# An antibody Fv against a DUF4258 protein

The target was a DUF4258 domain-containing protein from Hyphomicrobiales, possibly one domain of it. The site centred on a strand and its flanking loops, with the amino terminus and a helix to one side.

Target: MLKPVVYTDHANTVLLDRGLNPASVERVLREPQWIEPDRIDPAVVRYFGAVPERDGRYLRVAAVETPVNFRIASVFLDRRARPK

Starting Fv: VH: QVQLLQSGAELVRPGSSVKISCKASGYTSYVQFFHWVKQRPGQGLEWIGQIFLRSGKAHYNGNFRDKATLTADKSSSTAYMHLSSLTSEDSAVYFCARIEPPRGAFLYWGQGTLVTVSA VL: DIQMTQSPASLSVSVGETVTITCRASENIEDLLIWYQQKQGKSPQLLVYAASKLEDGVPSRFSGSGSGTQYSLKINSLQSEDFGSYYCQHNFGGQHTFGAGTKLEIK

Predicted structure:
């Protein structure tokens, strides 16, 4: 039903260090508010969504969409506000 | 292979409303936004808003928040834009467009729907 | 809001000339700058994305450049099929703002 999400070792480390819930990461990935291309890797897309439990900051999830999964490359709490 | 097909031209009176559609085919990405863009005759392009197909959540250009309402039907991959309280300022060609996620750009555009508001 | 200032508004040029169109953003848009071509009565077509990446099938006489707040589209050795309107756009932070456009006409 839902396309599976696979985390890298780096992404898992960031989740743990930042206390980020995998459910929030997956919500942003599956229902983003907006997306941007990655500046470095043309296969990577940045997915953005609000994290209400974090005072309205945006979670940036960098991932590659393959035919069978999403591979998470990095996760970041972005202090930039919402889309204007 | 991706195609966006819009509904046909509309000729309407001031004060009325209109609903136009955009049907997508051939799209394979999980993340699917429909975007709407306005172009008045001889004028530039103006972004109206976006809707995420799977959730039906929309985000609007503030200039259109009281003018446009976006909806979507996930089962038919069709987006709709409802324009209300029409005036001559609303006479334009309206495009739907879709971002190709890795490019972050509108690669796919519908053919446009002409809306003419005439007394 | 991040404003886009596109110049010139119009150009009258001959086939074979080189043309440069510029867009200035009011804030850093981190290379999220896109160029479109629009022929009369048609939908816009993607030329360049991510400031400098040429879309597949677009002739190599088109090139994009710039960073930060200043970006350019260059057309070398203009061909007859290149006449029409050109628009820049940014999508930084989920906003979508187009430049006012440049009409490229045959002299």
């Amino acid at each position: 039903m839902l396309k599976p999400v696979v985390y890298t070792d780096h992404a898992n480390t960031v989740l743990l260090d930042r206390g980020l819930n995998p459910a929030s990461v997956e919500r942003v990935l599956r229902e983003p508010q907006w997306i941007e291309p990655d500046r470095i890797d043309p296969a990577v897309v940045r997915y953005f969504g609000a994290v209400p439990e974090r005072d309205g900051r945006y979670l940036r999830v960098a991932a590659v969409e393959t035919p069978v999964n999403f591979r998470i490359a990095s996760v970041f709490l972005d202090r930039r506000a919402r889309p204007k | 292979q991706v195609q966006l097909l819009q509904s046909g031209a509309e000729l309407v009176r001031p004060g009325s409303s209109v609903k136009i559609s955009c049907k997508a085919s051939g799209y394979t990405s999980y993340v699917q936004f429909f975007h709407w863009v306005k172009q008045r005759p001889g004028q530039g392009l103006e972004w109206i808003g976006q809707i995420f197909l799977r959730s039906g959540k929309a985000h609007y250009n503030g200039n259109f928040r009281d003018k446009a309402t976006l909806t979507a039907d996930k089962s038919s991959s069709t987006a709709y834009m409802h324009l209300s309280s029409l005036t001559s300022e609303d006479s334009a060609v309206y495009f739907c467009a879709r971002i190709e996620p890795p490019r972050g750009a509108f690669l796919y555009w519908g053919q446009g729907t002409l809306v003419t508001v005439s007394a | 809001d991040i404003q886009m200032t596109q110049s010139p508004a119009s150009l009258s040029v001959s086939v074979g000339e080189t043309v440069t169109i510029t867009c200035r953003a009011s804030e850093n848009i981190e290379d999220l700058l896109i160029w479109y071509q629009q022929k009369q009565g048609k939908s816009p077509q993607l030329l360049v994305y991510a400031a400098s990446k040429l879309e597949d099938g677009v002739p190599s006489r088109f090139s994009g450049s710039g960073s930060g707040t200043q970006y350019s589209l260059k057309i070398n050795s203009l061909q007859s099929e290149d006449f029409g309107s050109y628009y820049c756009q940014h999508n930084f932070g989920g906003q979508h703002t187009f430049g006012a456009g440049t009409k490229l006409e045959i002299k």

All structures and outcomes were predicted by a model, and none was tested experimentally. Binder residues are marked VH or VL and numbered sequentially along each chain; unmarked residues are the target's. Each mutant was built on and compared with the parent, the best design up to that point.

## The CDR3 loops along the strand

The first mutant combined VH His59→Arg and VH Gly104→Arg. The histidine had no steady contact, and the glycine grazed Pro37. Introducing the pair sharply lowered predicted affinity. No reliable pose emerged, perhaps because two long, charged side chains could not be accommodated.

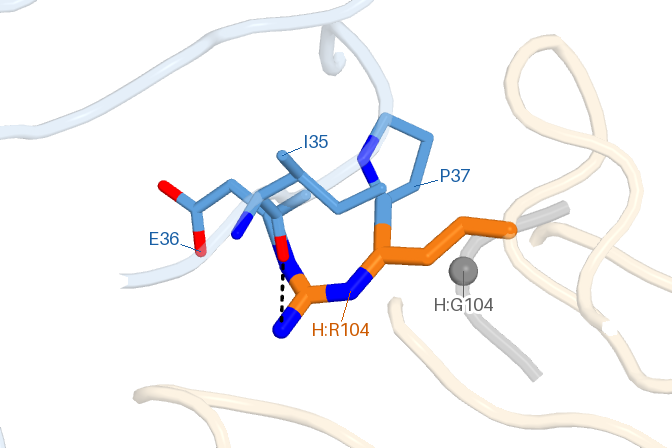
VH Gly104→Arg near Ile35, Glu36 and Pro37, with the old side chain gray, the new one orange and target residues blue. Dashes in these pictures mark polar contacts in a single prediction; the discussion ignores those that don't recur across predictions.

VH Ile99→Leu came with VL Gly93→Val. The isoleucine had brushed Ile35, and the glycine made a backbone hydrogen bond to Glu36. With both in place, the Fv was predicted to bind more tightly, and this mutant became the parent. VH Leu99 packed against Ile35, while VL Val93 kept the bond. Better burial of Ile35 may have helped, though the mutations were not separated.

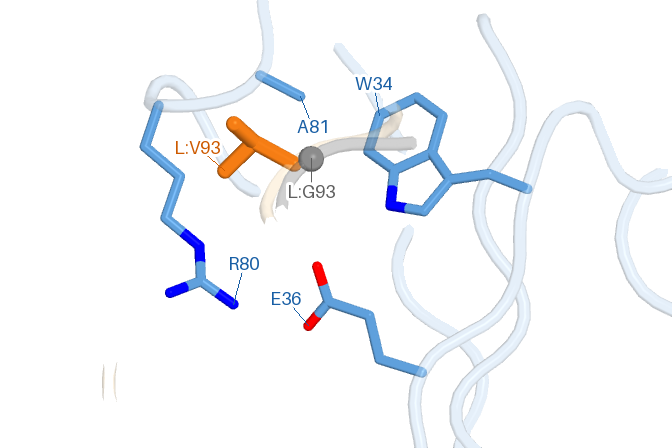
VL Gly93→Val with Trp34, Glu36, Arg80 and Ala81.

VH Pro101→Ile replaced a residue resting on Ile35 and Val45. The predicted outcome was a gain, and the mutation was kept. The isoleucine held both contacts and reached Glu36 and Pro37, suggesting that a larger aliphatic side chain covered this mostly nonpolar patch better.

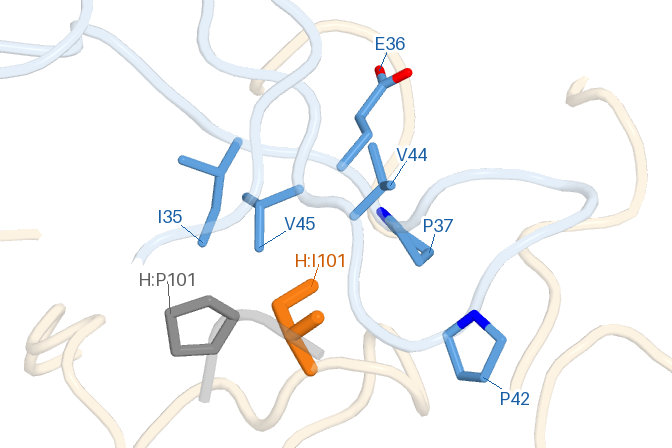
VH Pro101→Ile with Ile35, Glu36, Pro37 and Val45.

## CDR-H1 and CDR-L3

VH Phe33→Ser was paired with VL Phe92→Tyr. The VH ring had lain against Pro32, Trp34 and Ile35, and the VL ring against Arg80. Introducing them raised predicted affinity, and both were carried forward. The serine made no steady contact and the tyrosine only skimmed Glu36 and Arg80. However, the pose shifted, letting VH Tyr30 pack on Leu2 and Lys3 and hydrogen-bond to the Lys3 backbone. That reseating may explain the gain.

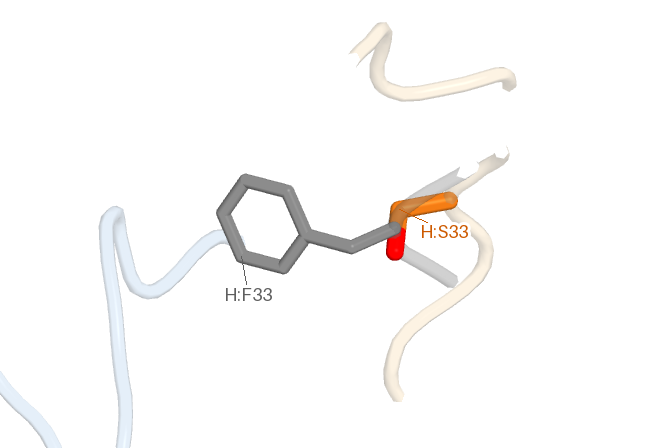
VH Phe33→Ser, with the old binder laid onto the new pose and no target residue close enough to draw.

VH Tyr30→Phe removed the hydroxyl from that tyrosine, which also touched Leu29, Arg30 and Phe70. The mutant was predicted to bind more loosely. The phenylalanine kept those three neighbours but lost Leu2, Lys3 and the hydrogen bond, so the hydroxyl probably secured the amino-terminal segment.

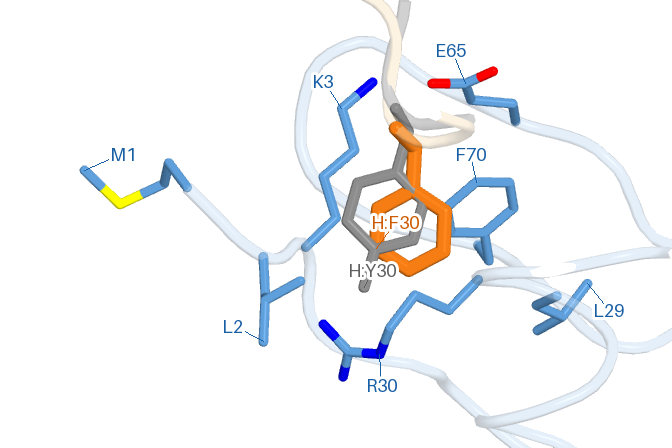
VH Tyr30→Phe among Leu2, Lys3, Leu29, Arg30 and Phe70.

VL Val93→Thr altered a residue that by then packed on Trp34, Arg80 and Ala81 and still bonded to Glu36. The predicted outcome was a wash, and the parent stayed. The similarly shaped threonine retained Trp34 and the backbone bond, which apparently mattered more than the other two contacts.

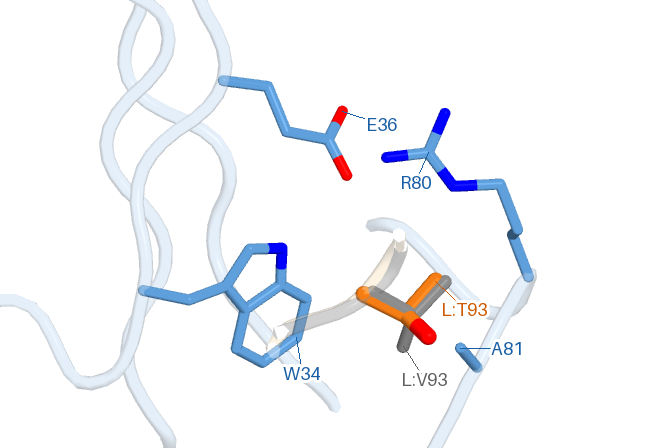
VL Val93→Thr with Trp34, Glu36, Arg80 and Ala81.

## Around Arg30 and Arg80

VH Arg54→Asn accompanied VL Tyr92→Glu. The arginine had packed against Arg30 despite their like charges, and the tyrosine lightly touched Glu36 and Arg80. Introducing the two greatly lowered predicted affinity, leaving no dependable pose. Lost packing on Arg30 or a new carboxylate near Glu36 could have been responsible.

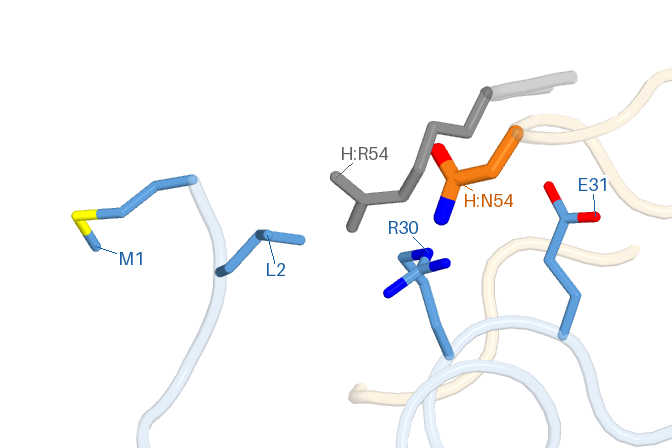
VH Arg54→Asn, laid onto the parent's pose, near Met1, Leu2, Arg30 and Glu31.

VL Lys53→Ser and VL Tyr92→Trp changed two peripheral residues, the lysine just reaching Pro42 and the tyrosine Glu36 and Arg80. With these, modelled binding was looser. The serine had no steady partner and the tryptophan packed on Arg80, but VH Leu99 lost Ile35 and VL Val93 lost its bond to Glu36. The larger ring may have disturbed the fit along the strand.

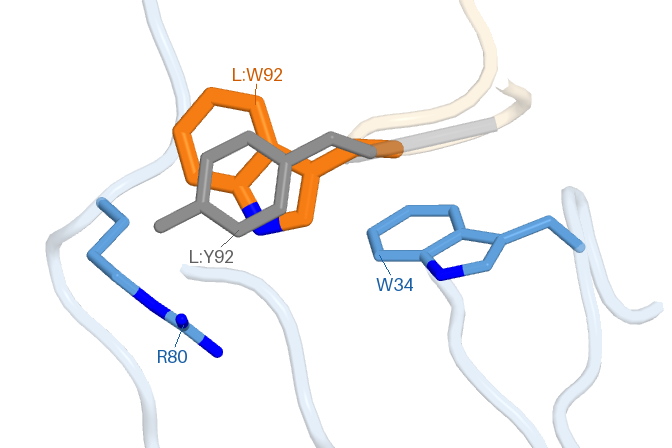
VL Tyr92→Trp beside Trp34 and Arg80, with the old binder laid onto the new pose.

VH Arg54→Phe and VL Leu32→Tyr replaced residues lying against Arg30 and Glu36, respectively. The predicted outcome was a loss. The phenylalanine still packed on Arg30, and the tyrosine added packing and a hydrogen bond to the Pro37 backbone. Yet VH Leu99 again left Ile35 and the VL Val93 bond broke, which probably outweighed the additions.

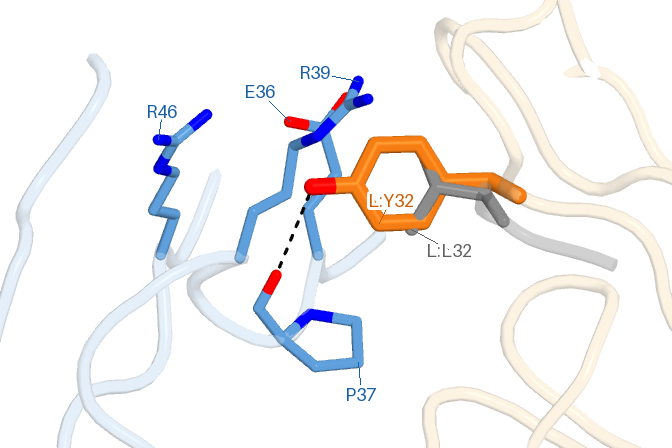
VL Leu32→Tyr with Glu36, Pro37, Arg39 and Arg46.

## From Glu31 to Pro37

VH Leu99→Asp was combined with VL Asn91→Tyr. The leucine had covered Ile35, and the asparagine grazed Ile35 and Glu36. Introducing them lowered predicted affinity severely. The tyrosine packed on Pro37, but the aspartate hardly reached Ile35, and VH Tyr30 lost Leu2 and Lys3. A carboxylate was likely a poor partner for Ile35, although the added ring may also have displaced the Fv.

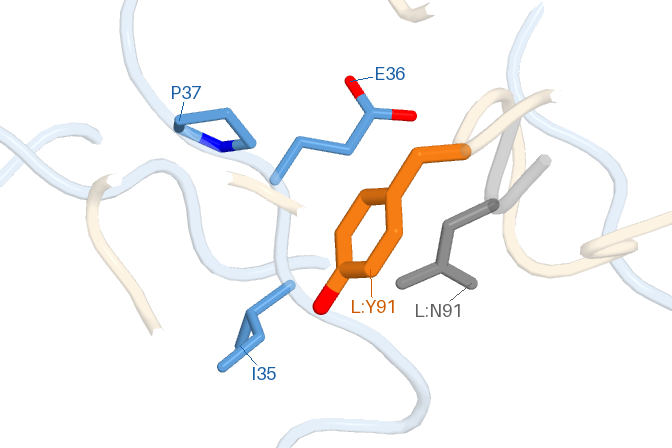
VL Asn91→Tyr with Ile35, Glu36 and Pro37.

VL Gly94→Asp changed a residue in faint contact with Trp34. The mutant was predicted to bind far more loosely and had no trustworthy pose. So slight a contact did not explain this; the loop may have needed glycine's flexibility or small size.

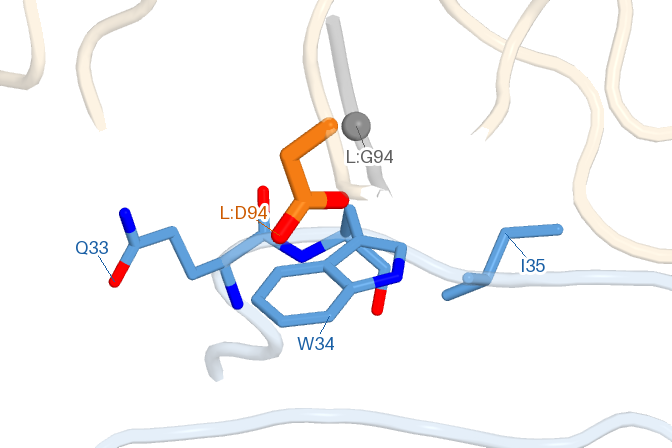
VL Gly94→Asp, laid onto the parent's pose, near Gln33, Trp34 and Ile35.

VH Ser55→Phe came with VH Gly104→Ala. The serine had hydrogen-bonded to Glu31, including through the backbone, and the glycine brushed Ile35 and Pro37. The predicted outcome was a large loss, without a reliable pose. Phenylalanine could not replace the serine hydroxyl, and there may have been no room for a side chain at VH 104.

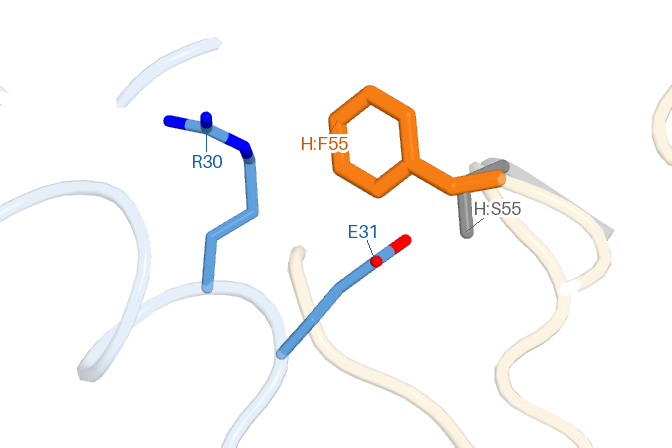
VH Ser55→Phe, laid onto the parent's pose, near Arg30 and Glu31.

VH Arg103→Trp was paired with VL Val93→Trp. The arginine had skimmed Pro37, while the valine sat against Trp34, Arg80 and Ala81 and bonded to Glu36. Introducing both sharply lowered predicted affinity, and no credible pose remained. A space that accepted valine and threonine was plausibly too small for an indole, though either mutation could have contributed.

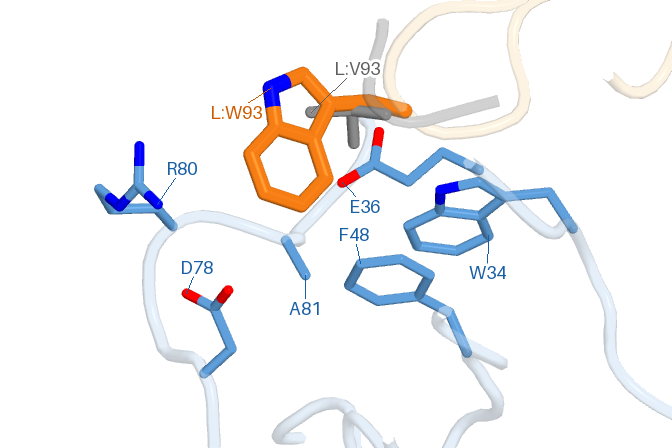
VL Val93→Trp among Trp34, Glu36, Arg80 and Ala81.

## CDR-H1, CDR-L1 and CDR-H2

VH Tyr30→Trp accompanied VL Glu30→Trp. The tyrosine had bridged the amino terminus, the helix and Phe70, while the glutamate lay loosely beside Arg39 and Arg80. With both, predicted binding was much looser and the pose uncertain. Like phenylalanine, tryptophan lacked the hydroxyl that bonded to Lys3, and removing an acid near two arginines may have added to the cost.

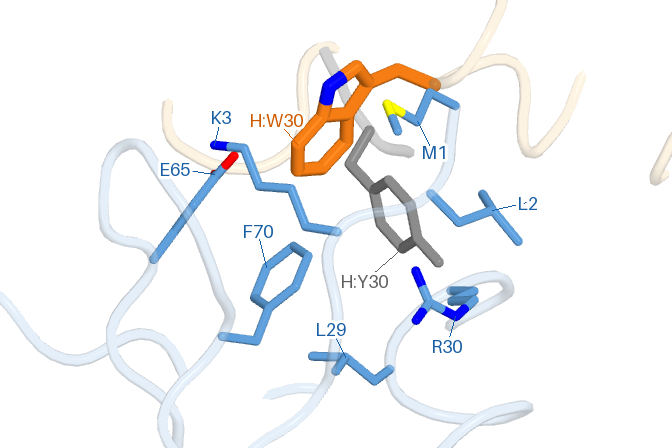
VH Tyr30→Trp among Leu2, Lys3, Leu29, Arg30 and Phe70.

VH Phe52→Asn replaced a ring lying on Glu31 and Pro32. The predicted outcome was a large loss, with no settled pose. Aromatic rings stack well on proline, and a small amide probably could not supply that surface.

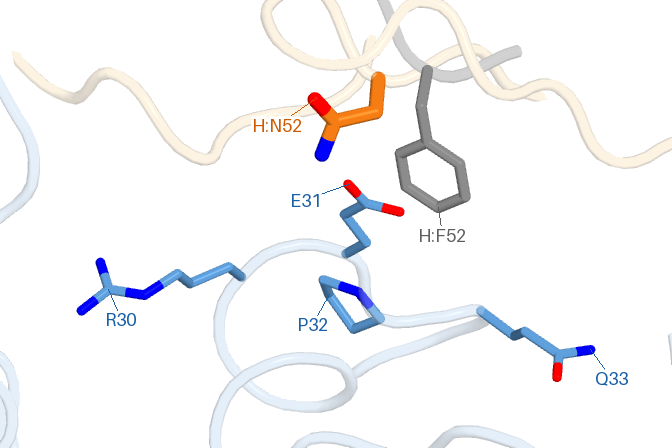
VH Phe52→Asn with Arg30, Glu31, Pro32 and Gln33.

## What the predictions favored

The best design carried VH Phe33→Ser, VH Ile99→Leu, VH Pro101→Ile, VL Phe92→Tyr and VL Gly93→Val. Its interface was modelled confidently, and it was predicted to bind far better than the starting Fv.

Final Fv: VH: QVQLLQSGAELVRPGSSVKISCKASGYTSYVQSFHWVKQRPGQGLEWIGQIFLRSGKAHYNGNFRDKATLTADKSSSTAYMHLSSLTSEDSAVYFCARLEIPRGAFLYWGQGTLVTVSA VL: DIQMTQSPASLSVSVGETVTITCRASENIEDLLIWYQQKQGKSPQLLVYAASKLEDGVPSRFSGSGSGTQYSLKINSLQSEDFGSYYCQHNYVGQHTFGAGTKLEIK

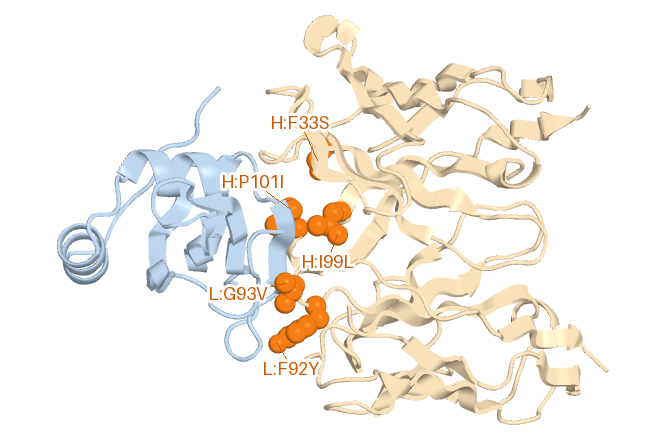
The final complex, with the target pale blue, the binder pale orange and side chains that differ from the start as orange spheres.

The predictions favored aliphatic side chains at VH 99 and VH 101 over Ile35, with the latter also reaching Val45 and Tyr47. They favored phenylalanine at VH 52 against Pro32, tyrosine at VH 30 with its hydroxyl toward the Lys3 backbone, and compact valine or threonine at VL 93, beside Trp34 and bonded to Glu36. The best design also retained the VH Ser55 bonds to Glu31 and a salt bridge from VL Asp31 to Arg39.

The clearest changes to avoid were aspartate at VL 94, asparagine at VH 52 and loss of the VH Tyr30 hydroxyl. Paired mutations argued, less directly, against charge beside Ile35, side chains at VH 104 and added aromatic bulk in the VL loops, where new contacts came with the loss of existing ones.